Designing a minibinder against nucleoside 2-deoxyribosyltransferase

The target is nucleoside 2-deoxyribosyltransferase from Chloroflexota.

Target sequence: MKVFIGGIMQGQRQDNQIDSQSYRTQITEAFQKYAPEIGIIDPWALNPNSVNYDAERARHTFHTMIRKVQEADLMIAYLPAMSMGTAMEMWEAYNAGVYIVAVSPFIHHWAIKFTANEIVSDLETLLADIENGRLPQLVRQQSLVDQPAQAD

Starting binder: HSEEHKAAFQSITDFVNKHIDEYDPKAKEFFEFVLSFLAEAPSFKELSKSENEAVYDVFGNKVTVKVDGDKISFIYESADGMELFELTFNKK

Modelled complex:
């Protein structure tokens, strides 16, 4: 059972605000506390040095990270603002049949509604859903679904 | 949005619509999805357009739609160089 955490703040914000990255830690710690059997796939933790890659190496690393979303039973897509990097991750999850929970104030945005299976308005609500067992149970239900389509 | 933004968004939309029906139906779904994200950008400018390639500046990021007969591609390069995405769809 695995959950993919999507959201790329630096490319979307053009700044280095640490608070935007702290949501990954909060989600991870909530799962570790309330559902430790669920593995977390965090692409930021996997490739902290990707900013130093040349274009070909960066493209290869990105495709490897996108393939990791296809291994998840559920994706959490954190969209406090619109982000092309997160949009690409959502597109790959959608095509792989991975259940998508979007965390966004844009609850009426049609593209989010097209691809996300559900929308949660903010991080506080999402964290509460991990604590009360709703999200962990949803992940377990998705893990019983047949294998997703092959990416390669 | 500015007159330039509206014209450039129409330009990418027209380029995609001109070619998209020859390619995998998933390409049409993808371009509808991705254009909805690009439409929200604070600025949108056409940089170049030819029969087989259209290039745009979208809030400092470079967006390219490219056709080569067998494939249609979406290429996104972020202004800071940290994100480089390329998705390609085959002809029907």
């Amino acid at each position: 059972m695995k959950v993919f955490i999507g959201g790329i703040m630096q490319g979307q914000r053009q700044d280095n605000q640490i608070d935007s990255q702290s949501y990954r830690t909060q989600i991870t710690e909530a799962f570790q506390k309330y559902a430790p059997e669920i593995g977390i796939i965090d692409p930021w933790a996997l490739n902290p040095n990707s900013v130093n890659y040349d274009a070909e190496r960066a493209r290869h690393t990105f495709h490897t990270m996108i393939r990791k979303v296809q291994e998840a039973d559920l994706m959490i897509a954190y969209l406090p603002a619109m982000s092309m990097g997160t949009a690409m991750e959502m597109w790959e999850a959608y095509n792989a049949g991975v259940y998508i929970v979007a965390v966004s104030p844009f609850i009426h945005h049609w593209a989010i509604k097209f691809t996300a299976n559900e929308i949660v308005s903010d991080l506080e609500t999402l964290l509460a859903d991990i604590e009360n067992g709703r999200l962990p149970q949803l992940v377990r239900q998705q893990s019983l679904v047949d294998q997703p389509a092959q990416a390669d | 949005h500015s007159e330039e933004h509206k014209a450039a968004f129409q330009s990418i939309t027209d380029f995609v619509n001109k070619h998209i029906d020859e390619y995998d139906p998933k390409a049409k779904e993808f371009f509808e999805f991705v254009l909805s994200f690009l439409a929200e950008a604070p600025s949108f400018k056409e940089l170049s357009k030819s029969e087989n390639e259209a290039v745009y500046d979208v809030f400092g990021n470079k967006v390219t739609v490219k056709v080569d007969g067998d494939k249609i591609s979406f290429i996104y390069e972020s202004a800071d160089g940290m994100e480089l995405f390329e998705l390609t769809f085959n002809k029907k």

Every structure and every effect on binding described here comes from computational prediction, and none is measured.

1. True or false: L84N, in the binder's fifth strand, would boost predicted affinity for the target. Result: True, predicted affinity goes up. Leucine touches target A55 and R59, while asparagine keeps only R59, and the neighbouring binder residue F85 gains contact with target H63. A polar amide may suit a spot beside arginine better, or it may let the strand settle differently. This mutant becomes the baseline, the design on which further substitutions are made.

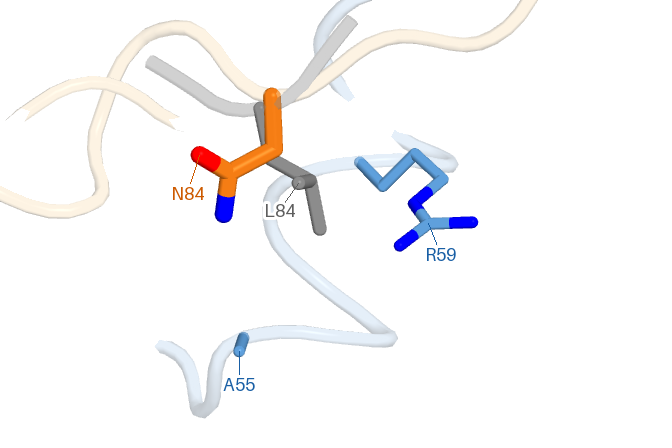
Binder substitution L84N beside target A55 and R59, with the old side chain gray, the new one orange and target residues blue. Each close-up shows one of several predicted models, with close polar atoms joined by dashes; only those that persist from model to model count as bonds in the text.

2. True or false: the mutant with E29L in helix 2 and L87Y in strand 5 is predicted to bind less tightly than the baseline. Result: False; it is predicted to bind more tightly. Binder L29 keeps glutamate's contacts with target W91 and F114 and adds W110, an aromatic patch that plausibly prefers a nonpolar partner. At binder position 87, leucine reaches only target M88, whereas tyrosine also meets H63, W91 and E92, forming a hydrogen bond with E92. This comparison cannot divide the credit, and both substitutions join the baseline.

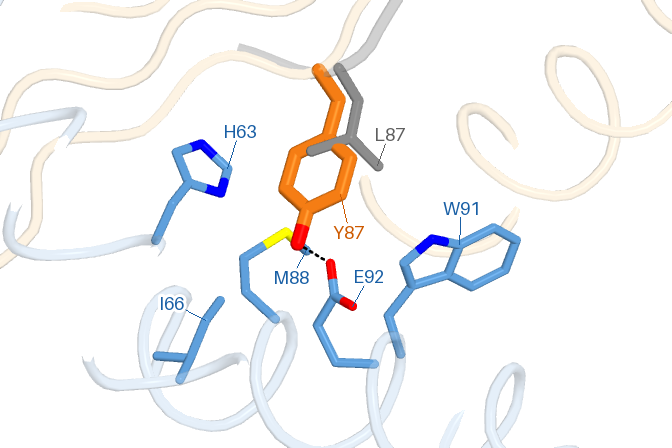
L87Y among target H63, I66, M88, W91 and E92.

3. Is N84S with Y87V, both in strand 5, an upgrade over the baseline for predicted binding? Result: No, it's a predicted downgrade. Serine keeps target R59 but loses A58, which asparagine touches in the current baseline. Valine retains only target M88, giving up tyrosine's wider reach and its hydrogen bond to E92. The missing ring seems the likelier cause, though serine may contribute.

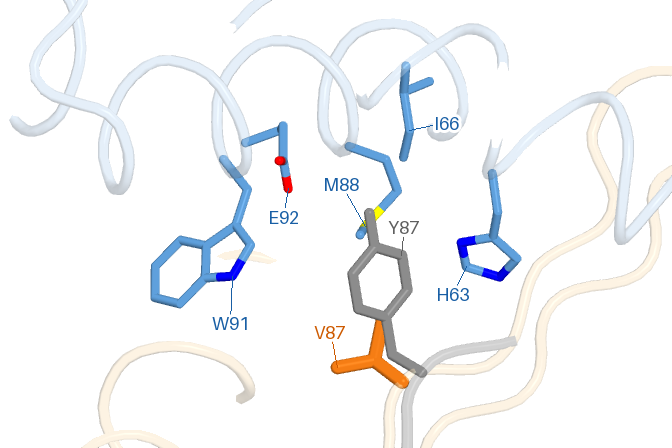
Y87V with target H63, I66, M88, W91 and E92.

4. True or false: N84Q with E86L, also in strand 5, would raise the binder's computed affinity. Result: False; computed affinity stays about level. Glutamine touches target A58 and R59 just as asparagine does. Leucine gives up the salt bridge to target R59 but keeps the hydrogen bond to H63, which uses the binder's backbone. The salt bridge may be dispensable, unless glutamine offsets its loss. Neither substitution is kept.

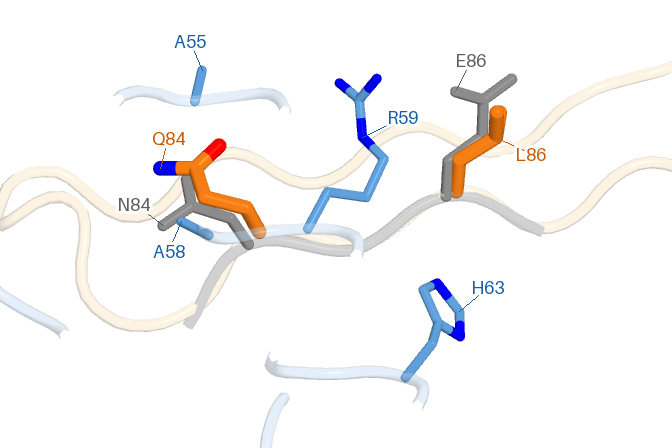
N84Q and E86L near target A55, A58, R59 and H63.

5. True or false: the F37S mutant, altered in helix 2, is expected to bind less tightly than the baseline. Result: True, it is expected to bind far less tightly. Phenylalanine nestles against target M82, M84, A87, H109 and A111, and serine hardly reaches any of them. A small polar side chain probably leaves this largely hydrophobic patch unfilled. A new contact between binder S36 and target W110 does not make up for it.

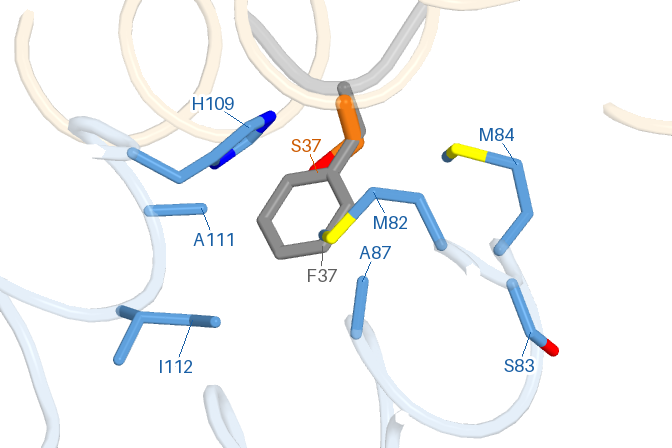
F37S amid target M82, M84, A87, H109 and A111.

6. Is E83H, in the loop before strand 5, together with L87Y's replacement by leucine again (Y87L), an upgrade for modelled binding? Result: No, it's a downgrade in the model. Histidine stays against target F62 and picks up Q12, but loses glutamate's hydrogen bonds to target S83 and the backbone of G85. Leucine only grazes target H63, M88 and W91 and makes no bond to E92. Either set of losses could matter.

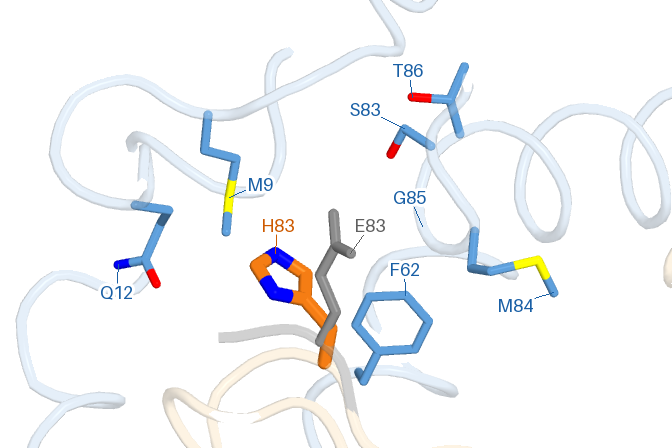
E83H near target Q12, F62, S83 and G85.

7. True or false: S36Y in helix 2 with Y76M in strand 4 would boost predicted affinity. Result: False; predicted affinity goes down. Binder Y36 keeps the backbone hydrogen bond to target H109 and now lies against H109, W110 and A111, while binder M76 still touches target M84. However, binder F37 and E40 both lose target H109. The new ring may crowd its neighbours, or methionine may be a poor stand-in for tyrosine.

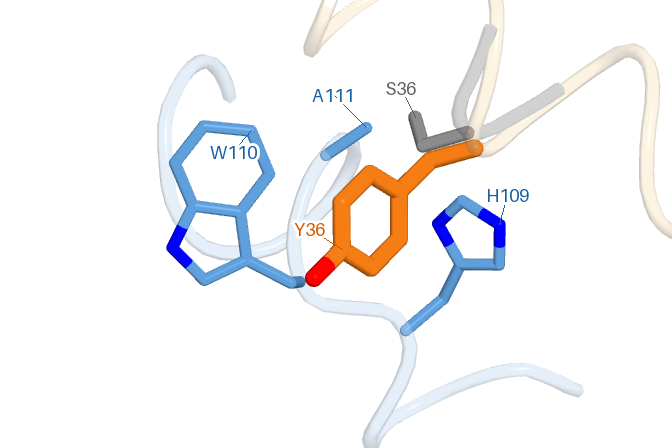
S36Y beside target H109, W110 and A111.

8. True or false: the mutant combining F30Y in helix 2 with Y87V is computed to bind less tightly than the baseline. Result: True, its computed binding is weaker. Either ring at binder position 30 rests against target M88 and W91. Valine again holds only target M88, and binder F33 loses its own contact with that methionine. The resemblance to mutant 3 points toward Y87V, leaving the effect of F30Y unresolved.

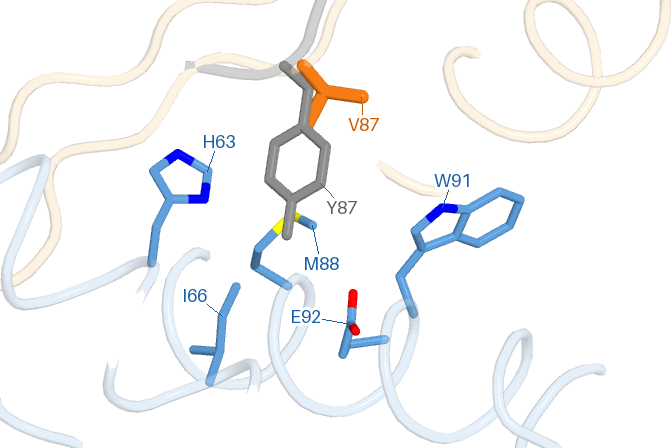
Y87V facing target H63, I66, M88, W91 and E92.

9. Is V34I, in helix 2, an upgrade over the baseline for predicted binding? Result: No, the prediction is a downgrade. Isoleucine touches target M84 and M88 as valine does, so its own contacts do not explain the drop. Binder F37 does lose target M84, which suggests that even one extra carbon here disturbs a snug fit.

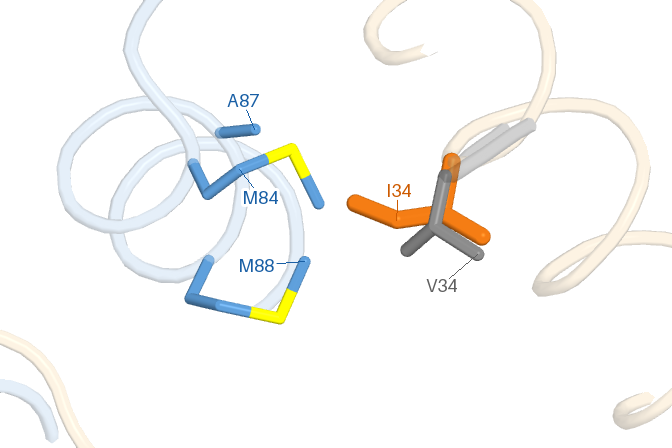
V34I next to target M84, A87 and M88.

10. True or false: Y87I on its own would increase the binder's expected affinity. Result: False; expected affinity falls. Isoleucine keeps target M88 but loses H63, W91 and the hydrogen bond to E92. Binder F33 and F37 also lose target M88 and H109, respectively. This mutant isolates binder position 87 and supports the inference from the valine and leucine mutants: aliphatic side chains seem unable to replace tyrosine's long ring and polar tip.

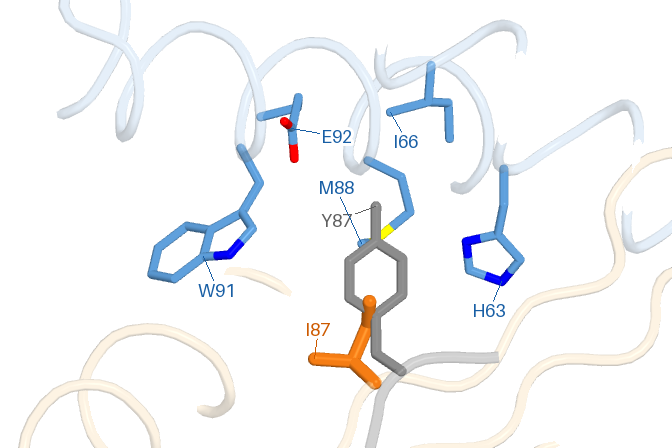
Y87I among target H63, I66, M88, W91 and E92.

11. True or false: the mutant with I75E in strand 4 and F85W in strand 5 is predicted to bind less tightly than the baseline. Result: True, predicted binding is much weaker. Binder I75 only brushes target R59, and glutamate there finds no lasting partner. Tryptophan keeps target F62 and M88 but loses H63 and M84, and binder E83 loses its hydrogen bond to target G85. The larger ring may fit badly, although glutamate could also unsettle the binder's sheet.

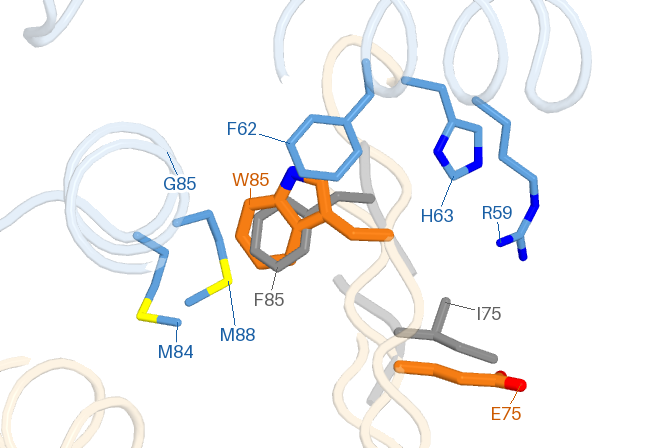
F85W and I75E with target R59, F62, H63, M84 and M88.

12. Is E83M in the loop, paired with F85E, an upgrade for computed binding? Result: No, it's a computed downgrade. Methionine touches target F62, G85 and M88 but lacks the hydrogen bonds of the glutamate it replaces. Binder E85 stays by target F62 and gains a hydrogen bond to H63, yet loses target M84 and M88. A charge probably serves this greasy surface poorly, though the two effects cannot be separated.

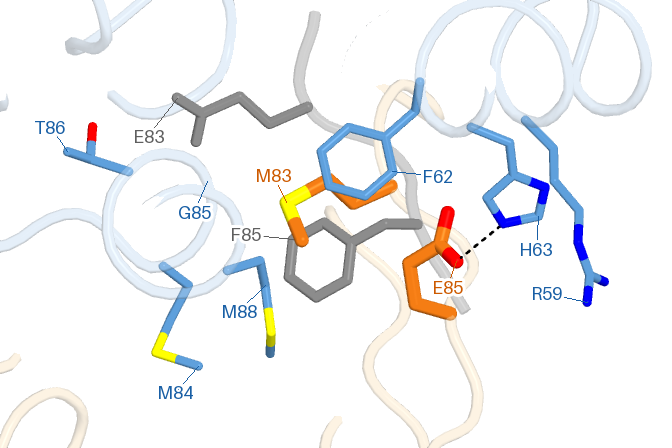
F85E and E83M near target F62, H63, M84, G85 and M88.

13. True or false: D80E, in the same binder loop, would boost modelled affinity. Result: False; modelled affinity stays roughly level. Aspartate has no consistent contact with the target, and glutamate merely skims target V51. Lengthening a peripheral side chain while keeping its charge appears to matter little, and the baseline stands.

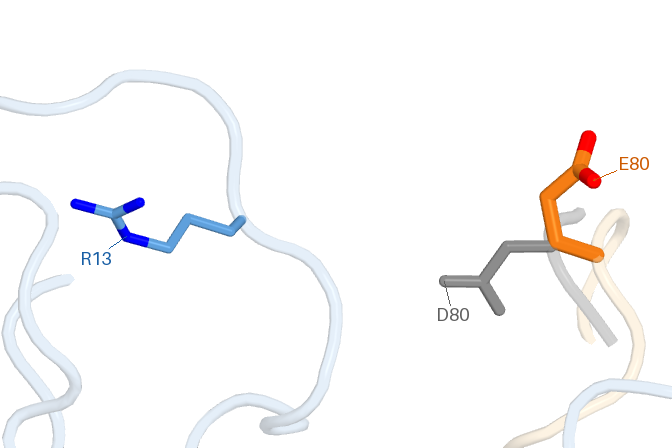
D80E with target R13.

14. True or false: the mutant with E32I in helix 2 and Y76D in strand 4 is expected to bind less tightly than the baseline. Result: True, and the expected loss is large. Isoleucine touches target W110 as glutamate does, but aspartate scarcely reaches target M84, where tyrosine sits. Binder F33 and F37 lose target M88 and H109, respectively, and binder E83 loses its bond to target G85. A short, charged side chain beside methionine is the likelier culprit, though it is not tested alone.

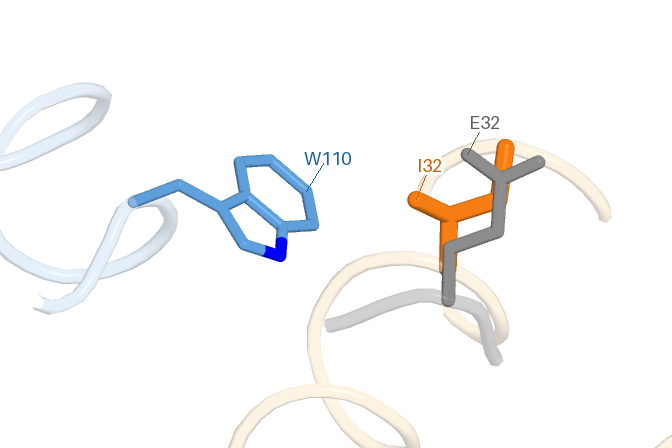
E32I beside target W110.

15. Is I12L, in helix 1, an upgrade over the baseline for predicted binding? Result: No, it's a predicted sideways move. Neither side chain makes lasting contact with the target, and the binder seems to tolerate this conservative swap. The baseline keeps isoleucine.

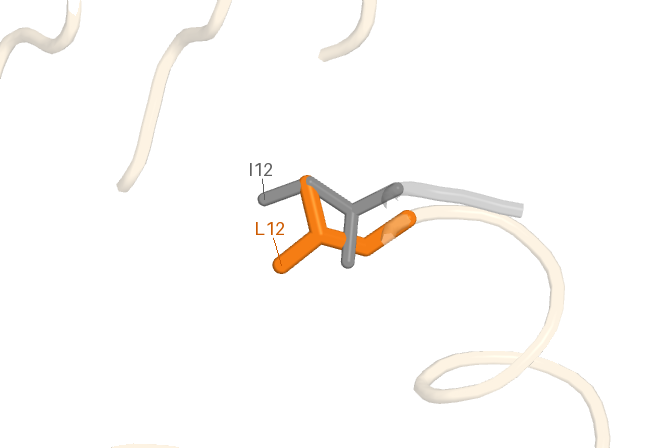
I12L, with no target residue close enough to draw.

16. True or false: the loop substitution E83N would raise computed affinity. Result: False; computed affinity holds about steady. Asparagine keeps target F62 but loses the hydrogen bonds to target S83 and G85. Those bonds apparently add little, perhaps because water competes for them. That shifts suspicion in mutants 6 and 12 toward Y87L and F85E, without clearing histidine or methionine. The baseline is unchanged.

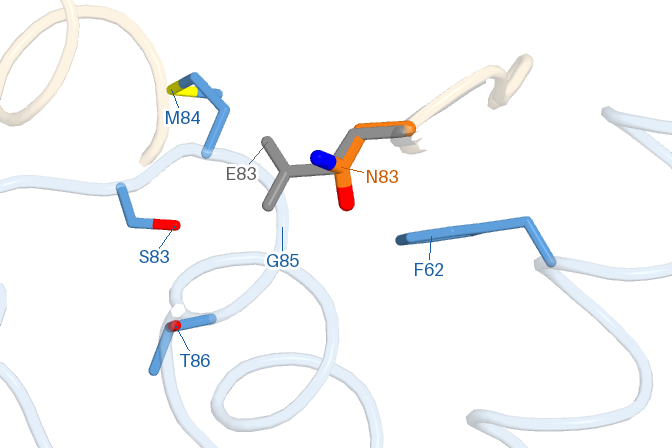
E83N near target F62, S83 and G85.

17. True or false: the mutant with F33L in helix 2 and E86D in strand 5 is predicted to bind less tightly than the baseline. Result: True, it is predicted to bind less tightly. Phenylalanine lies against target A87, M88, W91, A111 and T115, which leucine only grazes. Aspartate keeps the backbone bond to target H63 but loses the salt bridge to R59. Since mutant 4 tolerates losing that bridge, the missing ring is the more probable cause.

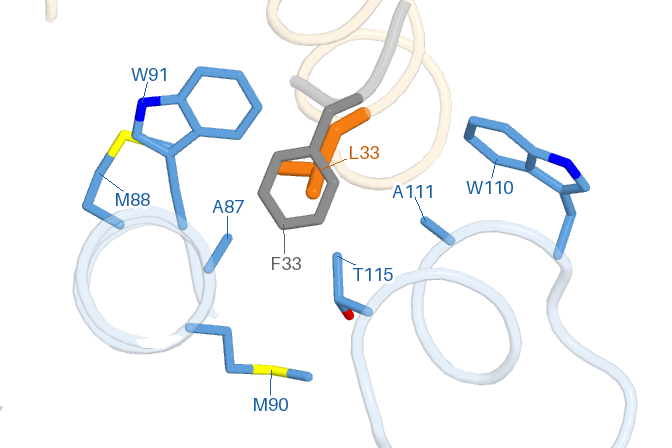
F33L amid target A87, M88, W91, A111 and T115.

The best design is mutant 2, which carries L84N, E29L and L87Y. It is predicted to bind far better than the starting binder, and its interface is modelled with confidence.

Final binder: HSEEHKAAFQSITDFVNKHIDEYDPKAKLFFEFVLSFLAEAPSFKELSKSENEAVYDVFGNKVTVKVDGDKISFIYESADGMENFEYTFNKK

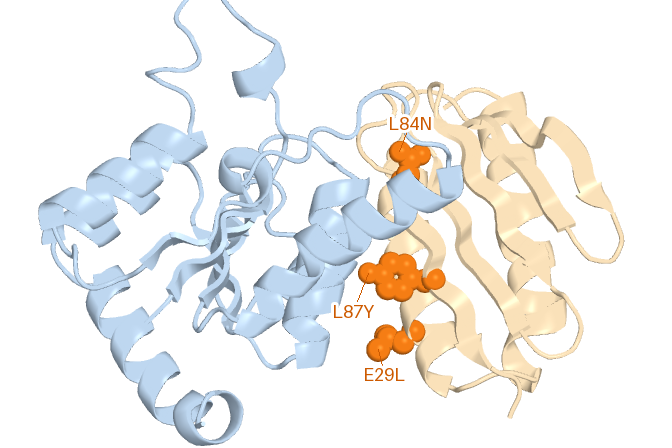
The final complex, with the target pale blue, the binder pale orange and the side chains changed by E29L, L84N and L87Y as orange spheres.

So what does this target want? The predictions favor a binder whose helix 2 and strands 4 and 5 cover the hydrophobic surface around target M84, M88 and W91 with well-fitted side chains. Single substitutions make the clearest case for binder F37, a compact V34, and Y87 with its hydrogen bond to target E92. Paired substitutions suggest keeping binder F33, Y76 and F85, and placing L29 against the target's aromatic patch. A polar amide is favored at binder position 84, beside target R59, while the polar side-chain bonds of binder E83 and E86 look negotiable. The predictions argue against shrinking the central aromatic residues, replacing them with charges, or adding bulk at binder positions 34 and 85.